Designing an antibody Fv against a DUF3077 domain-containing protein

The target, a DUF3077 domain-containing protein: MNEDSIKGSSTGLKTIGVGVFGEGASGTAADRLFRVEPGHNADFVLEQAALLMNCVSKLTQHVLFEQDEAMICAAHYLSGMAKAMVEDLAHGMMVGSSGHIKSTS

The starting Fv: VH: QVQLVQSGAEVKKPGASVKVSCKASGYTFTNYSIHWVRQAPGQGLEWMGWIYPRYGLTNYAQKVQGRVTMTADTSTSTAYMDLRSLRSDDTAVYYCARLRKGIGLDVWGQGTTVTVSS VL: DIVMTQTPLSLSVTPGQPASISCKSSQSLVNSKGNNMLYWYLQKPGQPPQLLIYEASNRFSGVPDRFSGSGSGTDFTLKISRVEAEDVGIYYCMQGPEIPATFGQGTKVEIK

Backbone model:
Amino acid sequence: MNEDSIKGSSTGLKTIGVGVFGEGASGTAADRLFRVEPGHNADFVLEQAALLMNCVSKLTQHVLFEQDEAMICAAHYLSGMAKAMVEDLAHGMMVGSSGHIKSTS
Amino acid sequence: QVQLVQSGAEVKKPGASVKVSCKASGYTFTNYSIHWVRQAPGQGLEWMGWIYPRYGLTNYAQKVQGRVTMTADTSTSTAYMDLRSLRSDDTAVYYCARLRKGIGLDVWGQGTTVTVSS
Amino acid sequence: DIVMTQTPLSLSVTPGQPASISCKSSQSLVNSKGNNMLYWYLQKPGQPPQLLIYEASNRFSGVPDRFSGSGSGTDFTLKISRVEAEDVGIYYCMQGPEIPATFGQGTKVEIK
């Protein structure tokens, strides 16, 4: 039995392009600055998200009593990226076998 | 002018949770981290963690990691500390304090007494 | 974690006499900018802590000039040149360069 052919017969999980981050001027979800691009392999995306969260961990240790605004800002954006990547994959898992509705409002 | 006002005293049983509020006034709430410090009866001060309200970024002391959640509501200028799975050694006065860059914890709330007993 | 050790733990002072409180840290409190990240607080009975000294030697706004801080690295001192009745309470040192922030055990100052 070929393990690769069984895994290959299912759609490999990829990003679907719904994860968003970066507050726009209005502060609403519809006004986000960045979006996860669809079509990236889940294992690569999760590895990148883990690296970003390690960076966030190190940055937040530096902001205790010095309150470095650049490091706080960096930690915010990096955590937003990681969150959007994980959420995009989570949505793909929920809709991947049963068709999904793209329109939201 | 600048002040932090905390919610009232709480009595809880072991295993319960408590949520303490800390309402800020007189300054731009989103520009300063809020730190939580507790003091058990007859004991010294123990730092629990901080939140940066603009982004909801947090860092928790390892001793309470997994049991604490710190949040902030920027529309009401209020920080919250939620401590779960309470034990008798969580009995303490809980303080919130504002960090001012270059100065330290310069403004403290009045404290919230949490008593955990059977 | 950085351990902060205060001595003495209790101090009984005749009014008008000087008092001195020592704080030692288990490692240097000098940050990357060369500042000593050491803070002194006074907690009066029934009150929250109030900041007295920041960065080892700077008096916070409104703190009387009879309070002074000194020291560097791992050894720090808070001095009160003439103790007054309003100075009664528990004094704490706190370090800031490392998570978790940690406090000394406290020094109770009483009038004799």

The site runs from a target helix bearing Thr60 and Gln61, through a loop of Val63, Leu64, Phe65, Glu66 and Gln67, into a helix bearing Glu69, Ile72, Ala75 and His76. Binder residues are marked VH or VL and numbered sequentially along each chain; unmarked residues are the target's.

Every structure and binding outcome here is computed, not measured. Each step makes one change to the template, meaning the best design so far.

1. VH Tyr52, in CDR-H2, rests against Ile72. If the binder takes on VH Tyr52 to Leu, its predicted engagement with the target is impaired. The leucine cannot be placed reliably, so its contacts offer no explanation. The starting design remains the template.

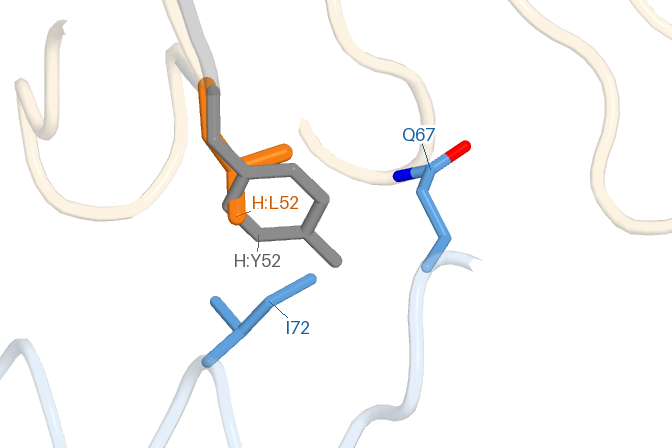
VH Tyr52 to Leu, with the old side chain in gray, the new one in orange, and target Gln67 and Ile72 in blue. Each close-up shows one of several predicted models, with close polar atoms joined by dashes; the discussion ignores those that don't recur across predictions.

2. VH Tyr32, in CDR-H1, only grazes Gln67. Given VH Tyr32 to Trp, the variant is expected to bind about as well as the template. The larger ring is just as marginal, which suggests a position at the rim of the interface. The tyrosine stays.

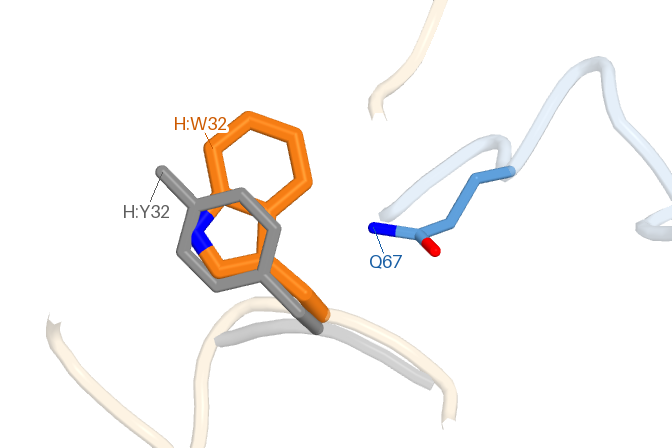
VH Tyr32 to Trp, beside target Gln67.

3. Consider VL Glu98 to Leu in CDR-L3, where the glutamate brushes Leu64. The predicted call: little effect on binding. Leucine hardly reaches Leu64 either, and a new hydrogen bond from VH Tyr52 to Glu69 brings no evident benefit. The template is unchanged.

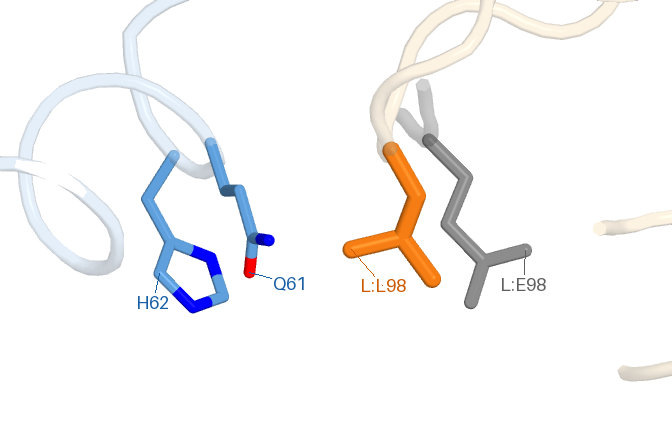
VL Glu98 to Leu, with target Gln61 and His62.

4. VH Leu99, in CDR-H3, lies against Phe65 and Gln67. If the binder takes on VH Leu99 to Asn, its predicted engagement is enhanced. Asparagine still contacts Phe65 and also hydrogen-bonds to its backbone, while VH His35 gains contact with Phe65 and VL Met37 with Glu66. A loop often leaves backbone groups unpaired, and the amide probably helps by satisfying one, which leucine's side chain cannot do. This variant becomes the template.

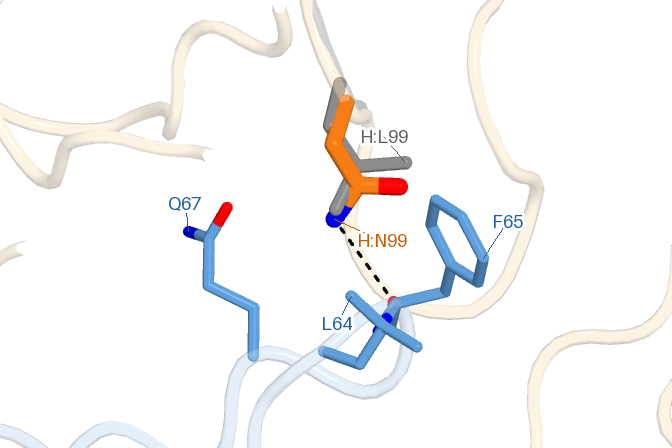
VH Leu99 to Asn, with target Leu64, Phe65 and Gln67.

5. VL Ile99, in CDR-L3, contacts Gln61 and Leu64. Given VL Ile99 to Gly, the variant is expected to roughly equal the template in binding. The glycine backbone hydrogen-bonds to that of Gln61, and VH Trp50 bonds to the Thr60 backbone. These gains may offset the lost side-chain packing. The change is not kept.

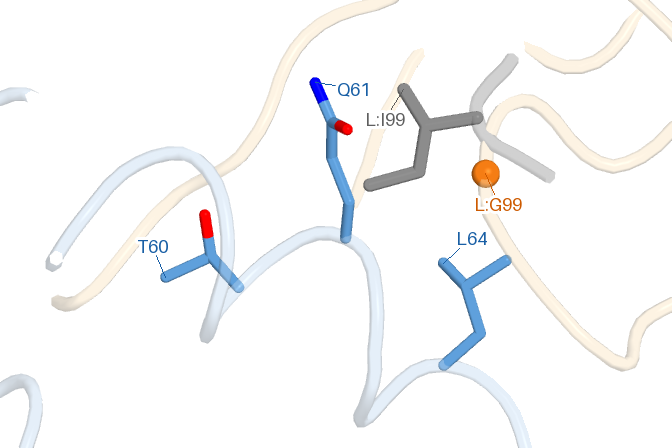
VL Ile99 to Gly, with target Thr60, Gln61 and Leu64.

6. Consider VH His35 to Ile in CDR-H1, where the histidine meets Leu64 and Phe65. The predicted call: reduced binding. Isoleucine retains only Leu64. Nearby contacts shift both ways, with losses including the VH Asn31 backbone bond to Gln67. A branched aliphatic group probably fits beside Phe65 less well than the flat ring, and the histidine stays.

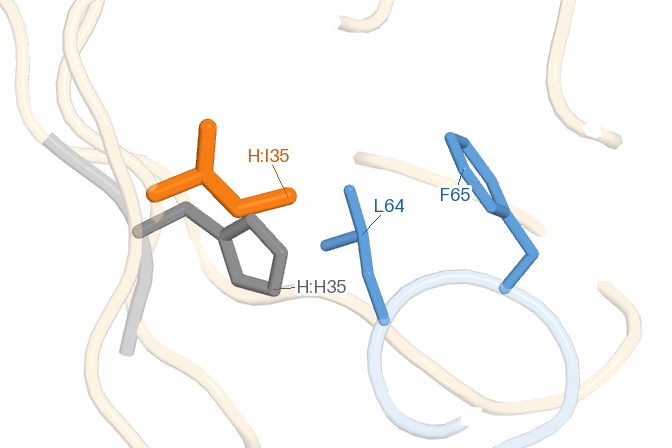
VH His35 to Ile, beside target Leu64 and Phe65.

7. VH Tyr55, in CDR-H2, spans Ile72 and His76. If the binder takes on VH Tyr55 to Thr, its modelled engagement weakens. Threonine touches His76 alone and seems too short to bridge residues a helical turn apart. The template stands.

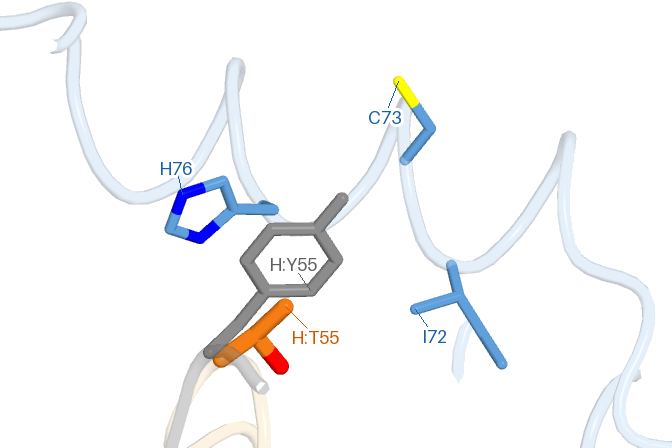
VH Tyr55 to Thr, with target Ile72, Cys73 and His76.

8. The same tyrosine over Ile72 and His76 is changed again. Given VH Tyr55 to Glu, the variant is expected to fall short of the template in binding. Glutamate reaches both residues, but the backbone bonds from VH Asn31 and VH Ser33 to Gln67 disappear, as does the VH Leu57 contact with Thr60. Together with step 7, this suggests that the patch prefers a broad aromatic face, and that reach alone is insufficient. Tyrosine is retained.

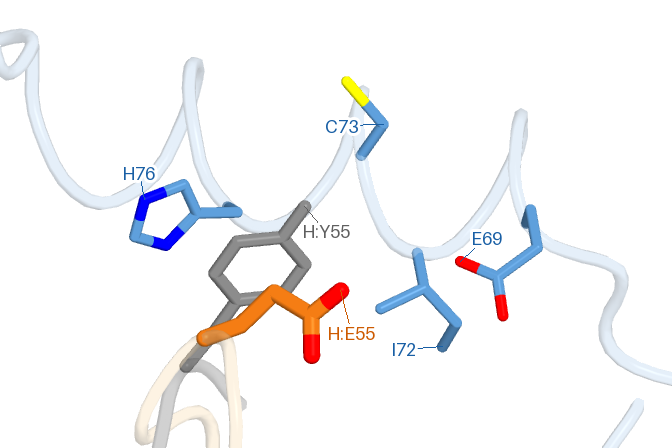
VH Tyr55 to Glu, with target Glu69, Ile72, Cys73 and His76.

9. Consider VH Lys101 to Glu in CDR-H3, where the lysine lies along Gln67. The predicted call: weaker binding. Glutamate contacts Glu66 as well as Gln67, and VH Asn99 loses its bond to the Phe65 backbone. Repulsion from Glu66 plausibly disturbs the fit around the loop. The lysine stays.

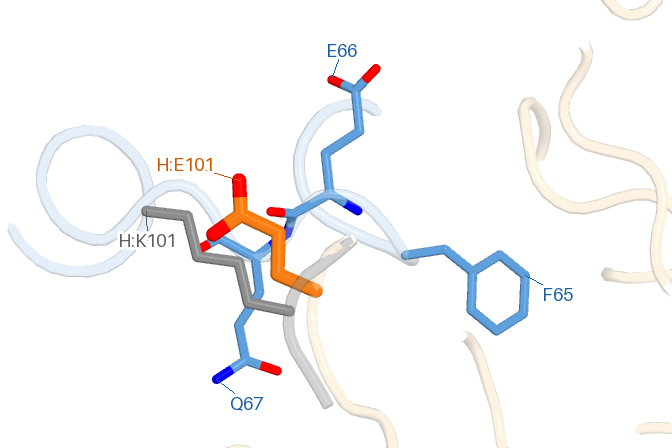
VH Lys101 to Glu, with target Phe65, Glu66 and Gln67.

10. VL Gly96, in CDR-L3, makes only glancing contact with Leu64 and Phe65. If the binder takes on VL Gly96 to Leu, its predicted engagement is impaired. Leucine meets Phe65 and some neighboring contacts form, but Gln67 loses its contacts with VH Asn31 and VH Tyr52. The added bulk may nudge the target loop out of position. The glycine stays.

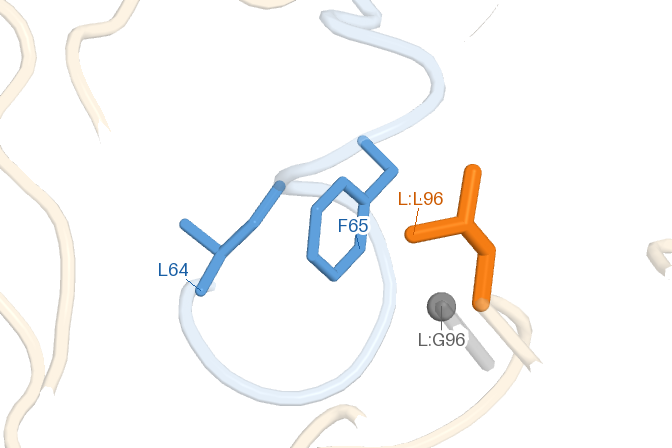
VL Gly96 to Leu, beside target Leu64 and Phe65.

11. In the current template, VH Tyr52 touches both Gln67 and Ile72. Given VH Tyr52 to Gln, the variant is expected to bind less well. Glutamine keeps only Ile72. Despite some gains elsewhere, the VH Asn31 and VH Ser33 backbone bonds to Gln67 are lost, and VH Trp47 parts from Leu64. The ring may help seat the surrounding interface, and it is retained.

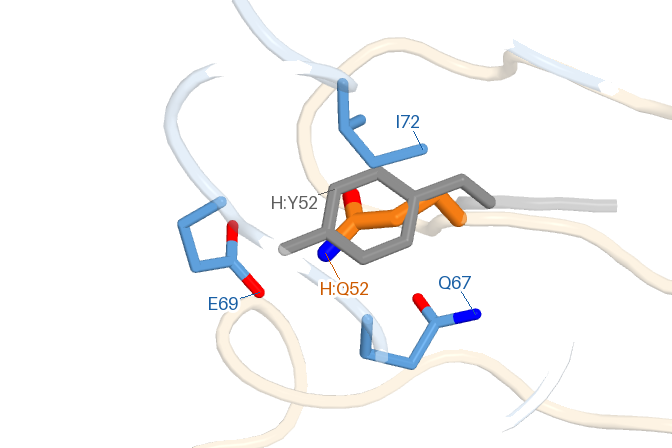
VH Tyr52 to Gln, with target Gln67, Glu69 and Ile72.

12. Consider VH Tyr52 to Leu again, now with VH Asn99 present and the tyrosine against Gln67 and Ile72. The predicted call: reduced binding. Leucine touches only Ile72, and VH Leu57 leaves Thr60, although VH Asn99 gains a bond to Gln67. Neither the polar nor the aliphatic replacement matches tyrosine, which points to the ring's size and shape. The template stands.

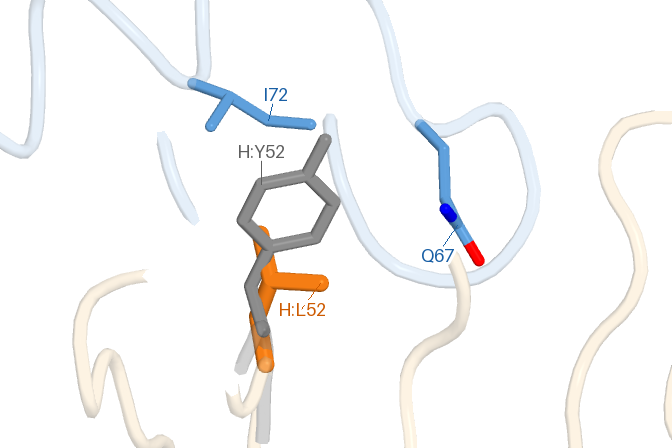
VH Tyr52 to Leu, beside target Gln67 and Ile72.

13. VL Ile99 still rests on Gln61 and Leu64. If the binder takes on VL Ile99 to Ser, its predicted engagement is enhanced. Serine stays against Gln61, while VH Trp50 and VL Ala101 pick up Leu64. A smaller residue may let these neighbors close in. Since glycine only breaks even, keeping a short side chain seems to matter too. This variant, which also carries VH Asn99, becomes the template.

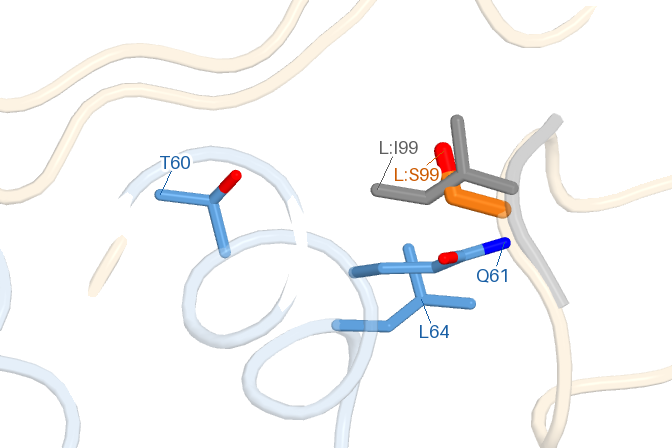
VL Ile99 to Ser, with target Thr60, Gln61 and Leu64.

14. VH Gly102, in CDR-H3, shares a main-chain hydrogen bond with Phe65. Given VH Gly102 to Val, the variant is expected to fall short of the template in binding. The bond survives and VH Lys101 gains a salt bridge to Glu69, but VH Trp50 loses Leu64. Valine may strain a loop shape that glycine adopts easily. The change is dropped.

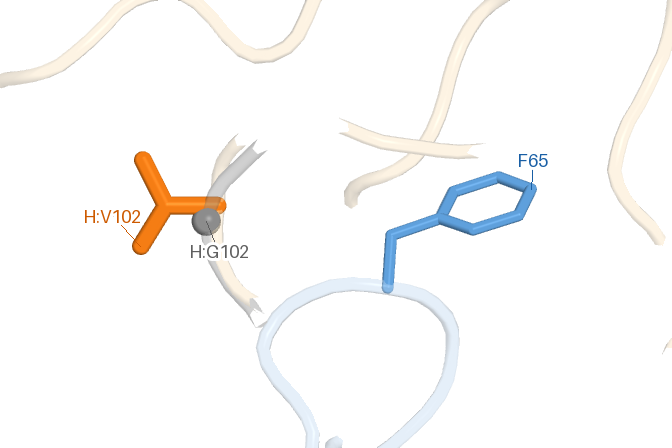
VH Gly102 to Val, beside target Phe65.

15. Consider VH Ser33 to Leu in CDR-H1, where serine hydrogen-bonds to Gln67 through both backbone and side chain. The predicted call: stronger binding. Leucine keeps the backbone bond and settles against Val63 and Gln67. VL Ser99 gains contact with Leu64, while VH Tyr52 loses Gln67. Filling the space beside the loop appears to be worth more than the hydroxyl's bond. This variant becomes the template.

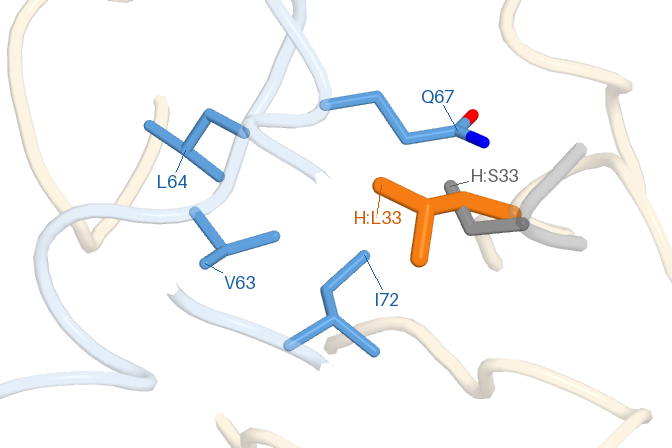
VH Ser33 to Leu, with target Val63, Leu64, Gln67 and Ile72.

16. VH Tyr32 still just skims Gln67. If the binder takes on VH Tyr32 to Gln, its predicted engagement is essentially preserved. Glutamine is equally peripheral, and VH Leu33 loses Val63 at no clear cost. As with tryptophan, the side chain here seems to matter little. The template is unchanged.

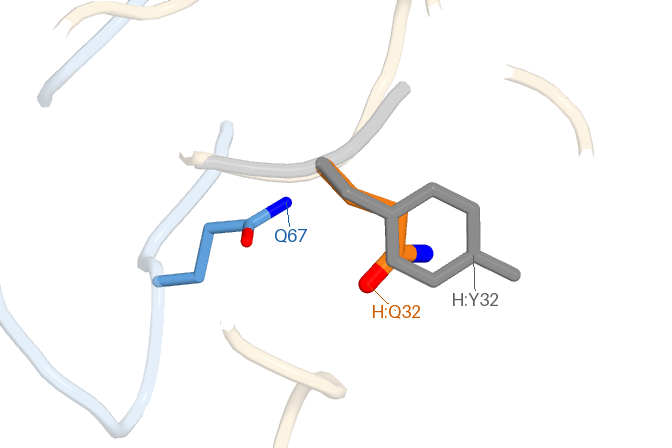
VH Tyr32 to Gln, beside target Gln67.

17. VL Pro97, in CDR-L3, scarcely reaches Leu64. Given VL Pro97 to Leu, the variant is expected to bind about as well as the template. Leucine also remains at the fringe, which probably explains the tolerance. VH Leu33 loses Val63 and VL Ser99 loses Leu64, so neither contact looks essential. The proline stays.

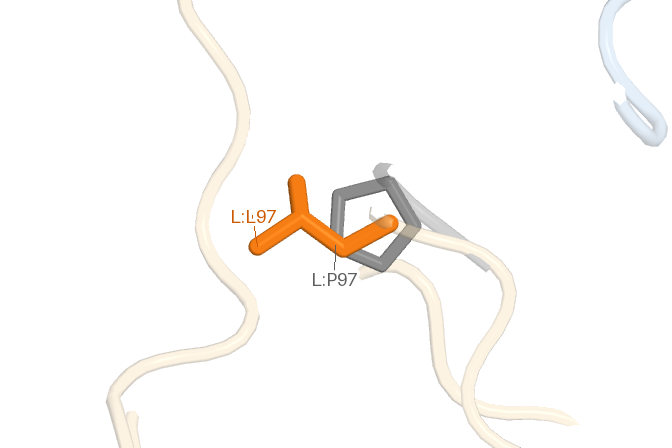
VL Pro97 to Leu, with no target residue near enough to draw.

The best design overall is that of step 15, combining VH Leu99 to Asn, VL Ile99 to Ser and VH Ser33 to Leu: VH: QVQLVQSGAEVKKPGASVKVSCKASGYTFTNYLIHWVRQAPGQGLEWMGWIYPRYGLTNYAQKVQGRVTMTADTSTSTAYMDLRSLRSDDTAVYYCARNRKGIGLDVWGQGTTVTVSS VL: DIVMTQTPLSLSVTPGQPASISCKSSQSLVNSKGNNMLYWYLQKPGQPPQLLIYEASNRFSGVPDRFSGSGSGTDFTLKISRVEAEDVGIYYCMQGPESPATFGQGTKVEIK

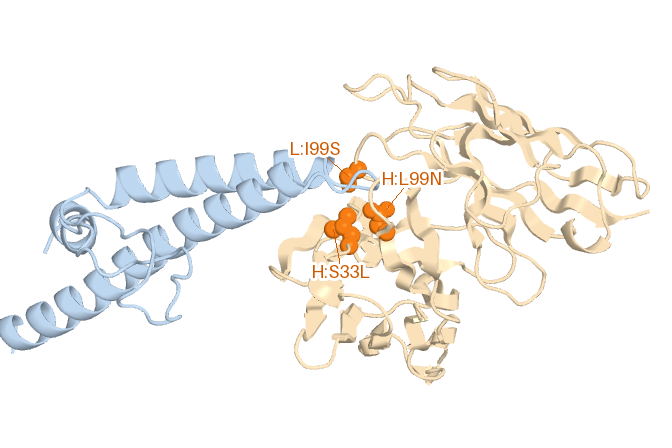
The final complex, with the target in pale blue, the binder in pale orange and the side chains that differ from the start as orange spheres.

This design is predicted to bind far better than the starting Fv, though confidence in its modelled interface is moderate.

The predictions favor a binder that surrounds the loop from Val63 to Gln67 with both packing and hydrogen bonds. That means an amide at VH 99 to bond with the Phe65 backbone and Gln67, leucine at VH 33 to fill space beside the loop, and a small serine at VL 99 next to Gln61. VH His35, VH Trp47 and VH Trp50 supply rings against the loop's hydrophobic residues, while CDR-H1 backbone bonds hold Gln67. On the adjoining helix, tyrosine is favored at VH 52 against Ile72 and at VH 55 across Ile72 and His76.

The predictions disfavor giving up the rings at VH 35, VH 52 or VH 55, adding bulk at VH Gly102 or VL Gly96, and placing a negative charge at VH 101 near Glu66. The changes tried at the peripheral positions VH 32, VL 97 and VL 98 make little predicted difference.